The binder covers a mixed surface on a DUF523 domain-containing protein, running from a pair of neighbouring loops, across a short strand, to the target's C-terminal helix. Nonpolar side chains lie along this stretch, with charged ones at its edges. The structures and outcomes described here all come from computation, and nothing has been measured.

Target: MLRAKKLVLLSHCLLNVNAKVGGLANYSGAQEELISYLVQKGFGIIQLPCPEMGCGGARRWGQTRQQLDTPFFRDYCQKIFRPIMHQVIDYISNGYELVALIGINSSPSCGVNITCSAASWGGELHNWSSIESITQELELIPYPGVFMEQIIISLEVKDIKIPLLAVDEADPASSLSEIKLFLEGEV

Starting binder: NPDLIDPELLKPPEDYRDYRERASILHLELAKASDPEEGWEIHDYIRQLHRRAIEASLRKKREREAQQ

Modelled complex:
Amino acid sequence: MLRAKKLVLLSHCLLNVNAKVGGLANYSGAQEELISYLVQKGFGIIQLPCPEMGCGGARRWGQTRQQLDTPFFRDYCQKIFRPIMHQVIDYISNGYELVALIGINSSPSCGVNITCSAASWGGELHNWSSIESITQELELIPYPGVFMEQIIISLEVKDIKIPLLAVDEADPASSLSEIKLFLEGEV
Amino acid sequence: NPDLIDPELLKPPEDYRDYRERASILHLELAKASDPEEGWEIHDYIRQLHRRAIEASLRKKREREAQQ
């Protein structure tokens, strides 16, 4: 048996749905279609840590990019990514290939090119007429999540080029098909 | 607009390294975008480049299969 020397970085929740904010789990454990494909094609998997679990834990409620985008959370994201960066650097220097990093679009931490936003959230609760009015302020914006932003910066500092792909959980079938098609050229 | 994306970034990539270089530039530009209109333009470029990378991957696969 020969090692393929091809690796994929995965956002935490793709291997462990239990780290998602309550109400957002859409599979029982791991994203089985994606994980089965990666395993069958001989990709090694590096799971990213979840900064939201590290800061807020399993009982946290939903947040947007604005709530996460603090100096502490940015620094925390850099800290928890550093061991992953050490692995990436060592793999590359030894002839291994990092073929992709797969994020989760719309996530406030792991969005690749789309994250969620609610710039008006915050302040005194009596300034809000209803919970419905609060949730109506949610929108998708063309920007990375806070963790993904820190990853992009870290990779740039080291001049490391890894393709960034994303699962779109509003349309998993389409996004998973596109990921597989991209990776077919790498096998 | 002084932040217009270089059209050379949208040309079909020639190989995997070429795609990685262009994609890295666009993702960094997205992270630096200062307003939503610029962000949506960069987002559209990233999607377009990703589609062209898929086309390149499929071409490479067909070439390998034709040579067997």

The binder has 68 residues and meets the target with two helices. Both reach the target loops bearing N113 and P142, and both touch F182 on the terminal helix. Each mutant is built on, and compared with, the best design so far, called the reference.

S24Y lowers predicted affinity. In helix 1 of the binder, the small serine rests against target K161. With tyrosine there is no reliable model of the complex, so crowding by the ring is a plausible cause but only an inference.

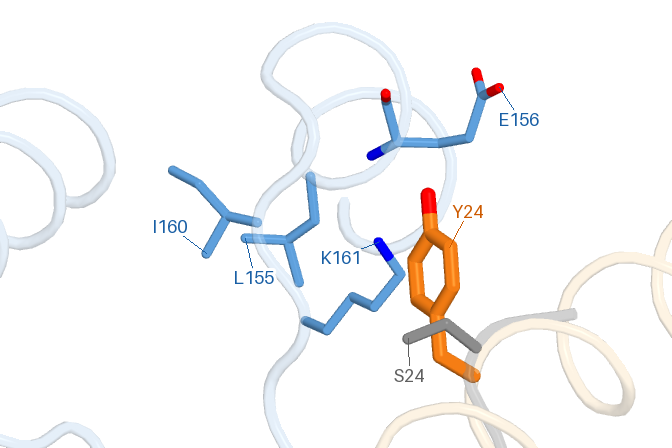
S24Y near target L155, E156, I160 and K161, with the old side chain in gray, the new one in orange and target residues in blue. Only one of the repeated predictions is pictured each time, with dashes for its possible hydrogen bonds; the description keeps to bonds found in a majority of the models.

A31E makes predicted binding much weaker. Binder A31, at the end of helix 1, hydrogen-bonds through its backbone to target Y143. The mutant cannot be placed on the target with confidence. A backbone contact needs a close approach, which probably leaves little room for a longer, charged side chain.

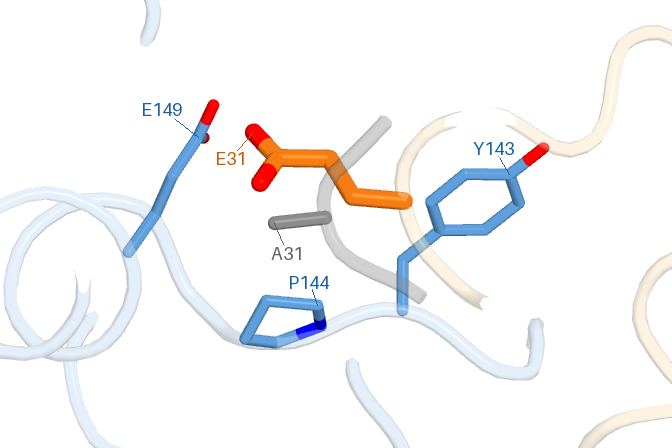
A31E with target Y143, P144 and E149.

H43V is predicted to be beneficial and becomes the reference. The histidine, in helix 2, hydrogen-bonds to target N113 and lies against I114. Valine gives up that bond and instead touches N113 and P142, while binder R51 gains a salt bridge to target E178. A compact nonpolar group may fit better beside the proline, although the distant salt bridge could also contribute.

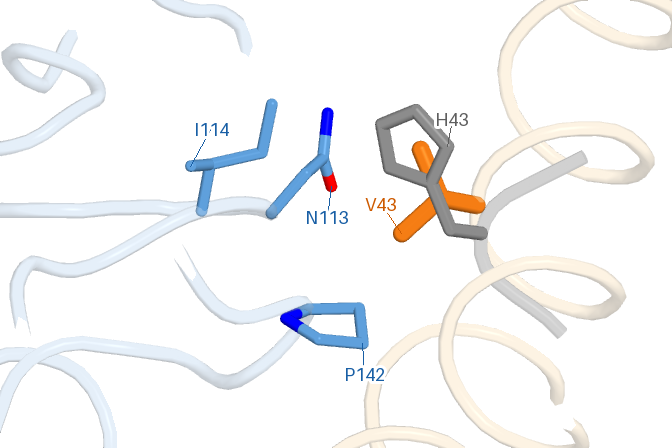
H43V with target N113, I114 and P142.

P36I leaves predicted affinity about the same and is not kept. The proline, at the start of helix 2, only grazes target P142, whereas isoleucine lies against both I141 and P142. The added contact brings no clear return.

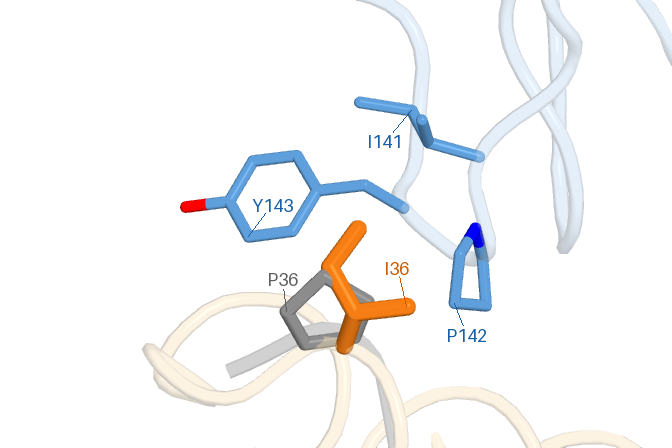
P36I with target I141, P142 and Y143.

With L30V, the design is a far poorer predicted binder. Leucine reaches from helix 1 to target N113, P142 and P144, bridging the two loops. Valine is also nonpolar, yet gives no dependable bound structure. It is shorter and branches next to the backbone, which suggests that reach and shape matter here.

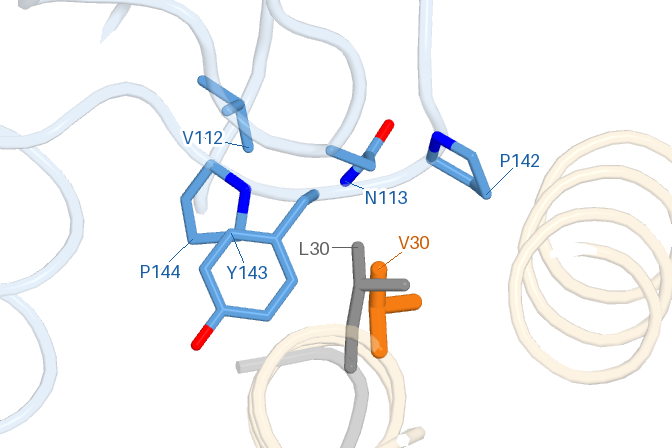
L30V with target V112, N113, P142, Y143 and P144.

L28I is inferior by the score. Both isomers sit against target E156 from helix 1, so the contacts do not explain the loss. Isoleucine is generally less favorable in a helix than leucine, which may play a part.

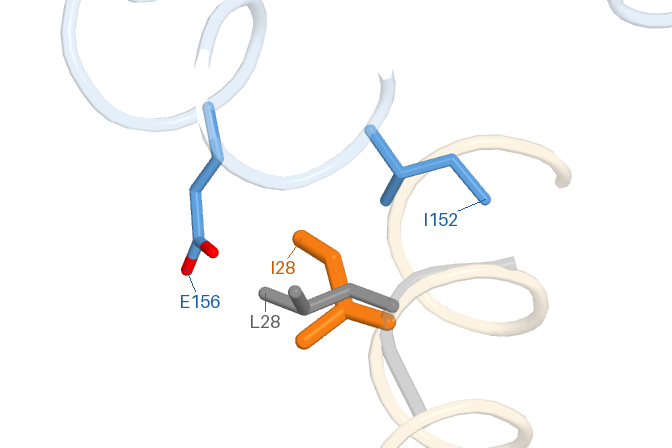
L28I with target I152 and E156.

V43N gives weaker predicted binding. Asparagine restores a hydrogen bond to target N113 but loses valine's contact with P142. Two salt bridges also disappear, from binder R20 to target E97 and from binder R51 to target E178. The new bond apparently does not make up for these losses.

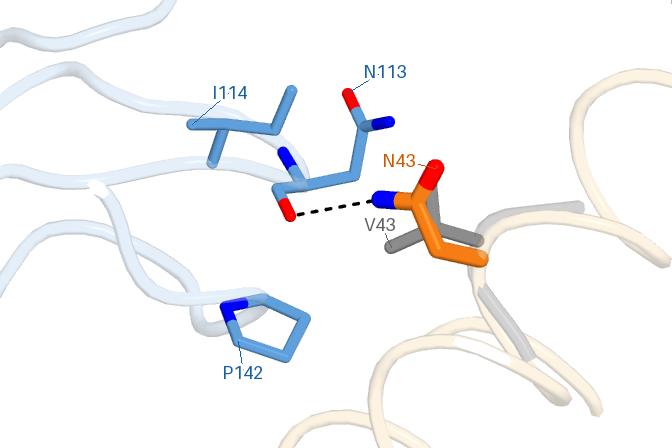
V43N with target N113, I114 and P142.

Y16M raises predicted affinity and is carried forward alongside V43. In the reference, this helix 1 tyrosine touches target F182 and E186, and methionine keeps the same partners. The new contact is a turn away, where binder R20 settles against target K161. A flexible side chain may let this end of the helix seat better, though the contacts give little direct evidence.

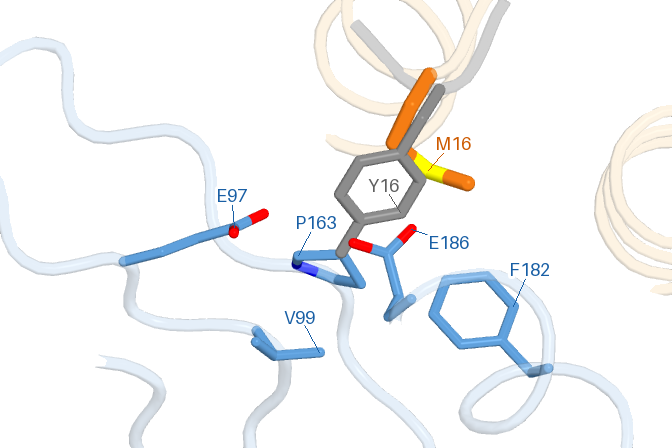
Y16M with target E97, V99, P163, F182 and E186.

R20E is predicted to be deleterious. From helix 1, arginine forms a salt bridge with target E97, hydrogen-bonds to the backbone of L98 and K161, and lies along K161 and P163. Glutamate keeps only the P163 contact. It cannot donate hydrogen bonds to backbone carbonyls and has the same charge as E97, which likely accounts for the loss.

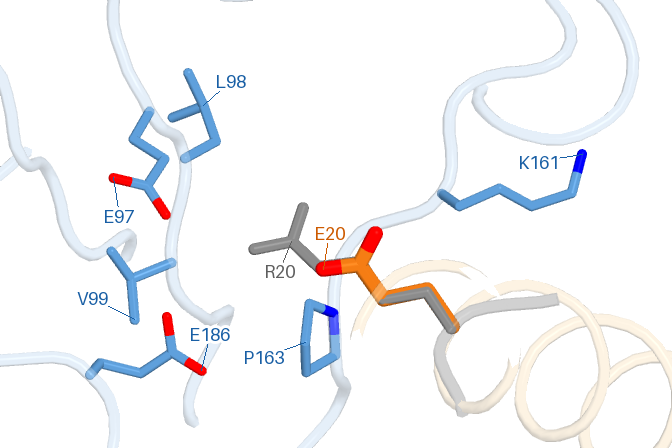
R20E with target E97, L98, V99, K161, P163 and E186.

Predicted affinity is lower with I54F. The helix 2 isoleucine touches target L181 and F182, but phenylalanine reaches only L181. Binder A53 and S57 gain contacts with F182, while H50 loses its own and R20 no longer lies along target K161. The bulkier ring seems to shift how the binder sits against the terminal helix.

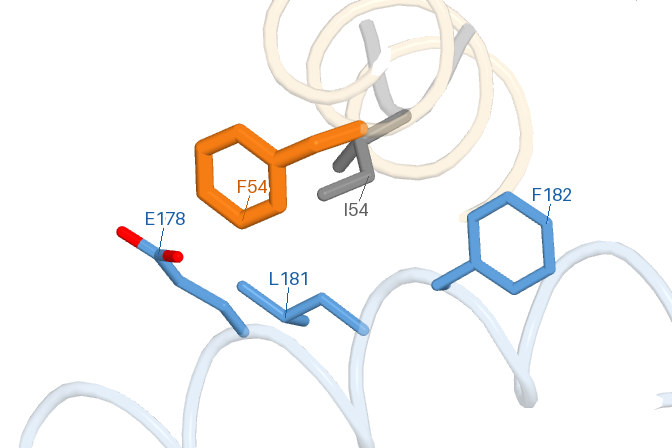
I54F with target E178, L181 and F182.

V43N, now made on the reference containing M16, is predicted to be neutral, and valine stays. Asparagine hydrogen-bonds to both the side chain and the backbone of target N113. It again loses P142, and the backbone bond from binder A31 to target Y143 goes too. The cost of this substitution appears to depend on the background, but in neither case do the added hydrogen bonds improve on valine.

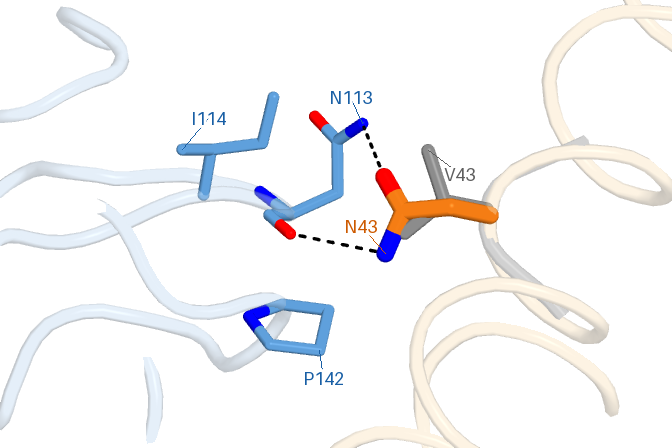
V43N with target N113, I114 and P142.

E21N makes no real difference to predicted binding and is set aside. Glutamate and asparagine both touch target K161 from helix 1. The glutamate forms no salt bridge in this reference, which may be why its charge is dispensable.

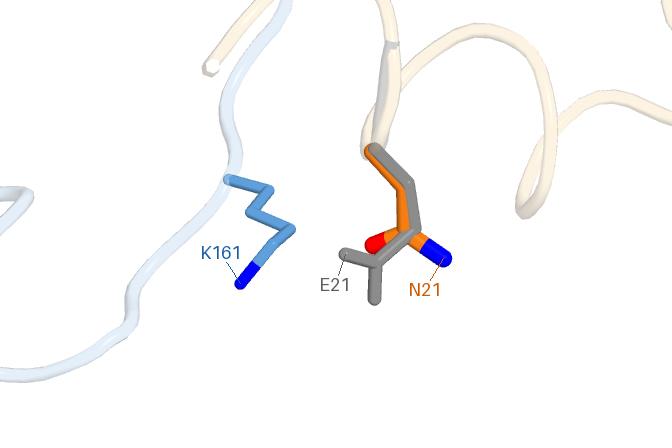
E21N with target K161.

H50N+S57N is superior by the score, and both helix 2 substitutions enter the reference. At position 50, histidine's contact with target F182 gives way to a faint one with L165. At position 57, serine only brushes target G185, whereas asparagine rests against it and hydrogen-bonds to the backbone of F182. Binder A53 also gains contact with F182, and binder E21 forms a salt bridge with target K161. An amide suits the exposed carbonyls at the end of a helix, but neither substitution is tested alone, so the gain belongs to the pair.

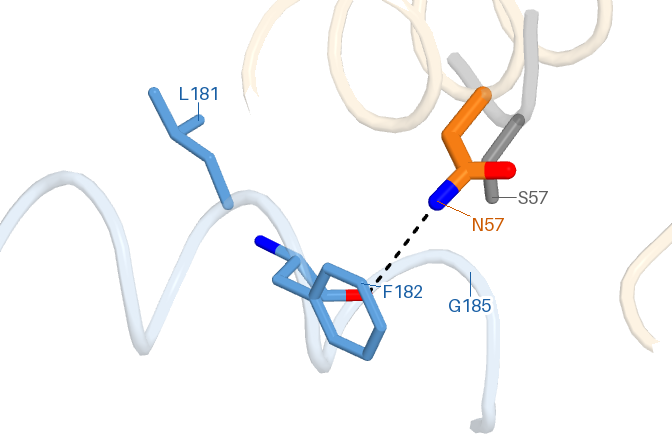
S57N with target L181, F182 and G185.

Q48E leaves the score essentially unchanged and is not adopted. Neither side chain at this helix 2 position makes a lasting contact with the target, so the added charge presumably has little to act on.

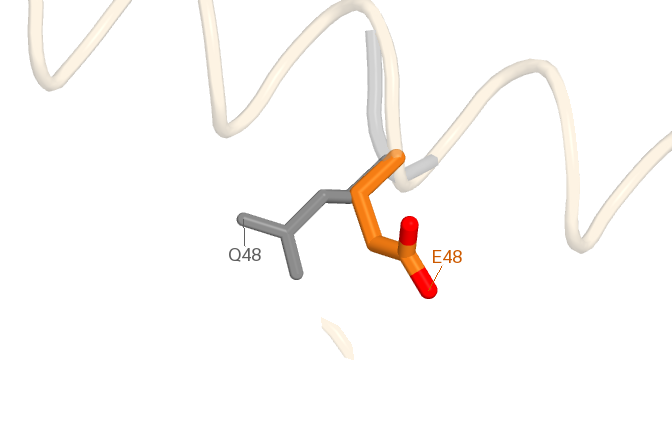
Q48E, with no target residue close enough to be drawn.

L30W+A33G is a much poorer predicted binder. In the reference, L30 spans target N113, P142 and P144, while A33, in the loop between the binder's helices, makes a backbone hydrogen bond to target Y143. The double mutant yields no trustworthy complex. Tryptophan may be too large for the space and glycine may loosen the loop, and the two effects cannot be separated. A close fit at position 30 would agree with the L30V result.

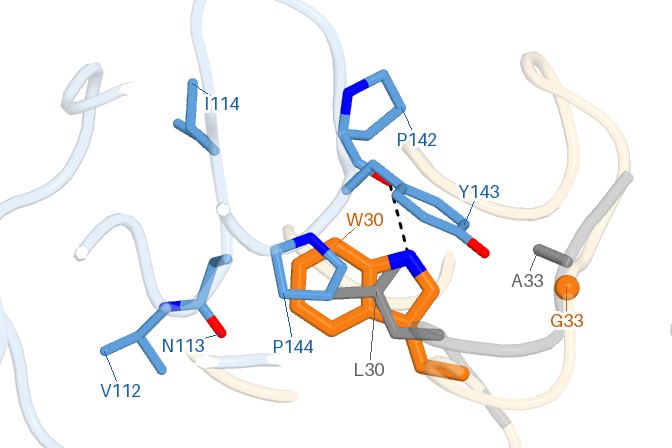
L30W+A33G with target V112, N113, I114, P142, Y143 and P144.

With R20H+I54F, predicted affinity is far lower. Histidine still touches target K161 and P163, but lacks arginine's salt bridge to E97 and its hydrogen bonds to the target backbone. Phenylalanine keeps L181 and F182 but loses E178. Binder M16 also comes away from target F182, and binder E21 from target K161. I54F was already unfavorable alone in an earlier reference, and the larger drop here suggests, without proving, that losing the arginine adds to the damage.

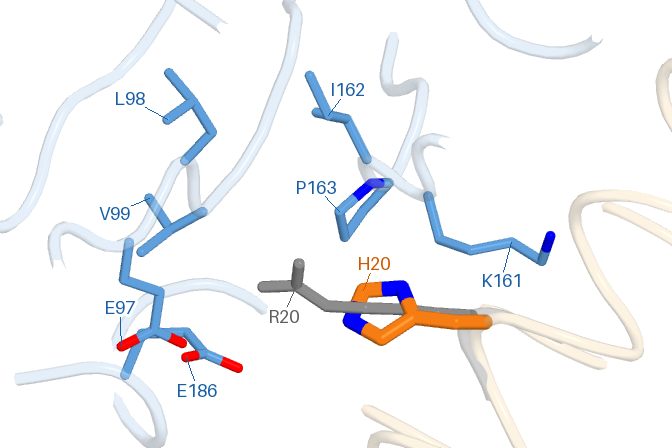
R20H with target E97, L98, V99, K161, I162, P163 and E186.

P36I, repeated on the current reference, is again predicted to be neutral and is left out. Proline skims target P142 and Y143, and isoleucine makes fuller contact with I141 and P142. Extra nonpolar contact at this edge of the interface seems to be worth little in either background.

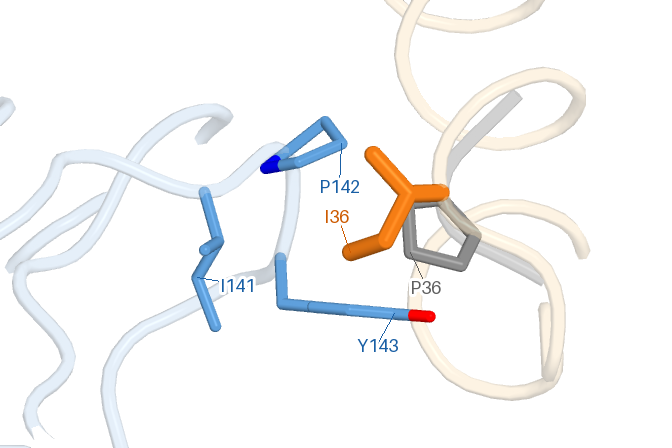
P36I with target I141, P142 and Y143.

The best design overall carries Y16M+H43V+H50N+S57N. It is a far better predicted binder than the starting design, and its interface is modelled with confidence.

Final binder: NPDLIDPELLKPPEDMRDYRERASILHLELAKASDPEEGWEIVDYIRQLNRRAIEANLRKKREREAQQ

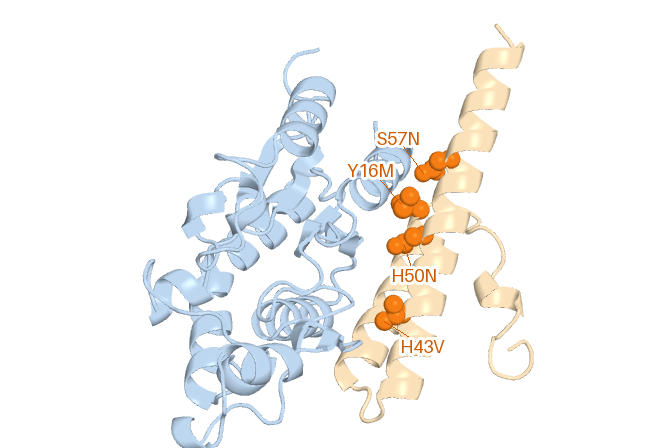
The final complex, with the target in pale blue, the binder in pale orange and the side chains that differ from the start as orange spheres.

At the target loops around N113 and P142, the predictions favor closely fitted nonpolar side chains: leucine at binder position 30, alanine at 31 and valine at 43. The binder backbone stays near enough to hydrogen-bond to target Y143. Binder W40 also covers target I114, I141 and P142, though no mutant tests it. Along the middle of the site, the predictions favor arginine at 20 for target E97 and the nearby backbone, serine at 24 beside target K161, and leucine at 28 against target I152 and E156. Around target F182, they favor methionine at 16, isoleucine at 54, and asparagines at 50 and 57 taken together.

The changes to avoid, by these predictions, are an aromatic ring at 24 or 54, glutamate at 20 or 31, and a beta-branched replacement for the leucine at 28 or 30. The pairs L30W+A33G and R20H+I54F are also strongly disfavored, while the substitutions tried at 21, 36 and 48 matter little. Overall, the models favor side chains that fit the available space, with polar groups where the target offers a matching charge or backbone partner, and an extra contact or hydrogen bond does not by itself mean higher predicted affinity.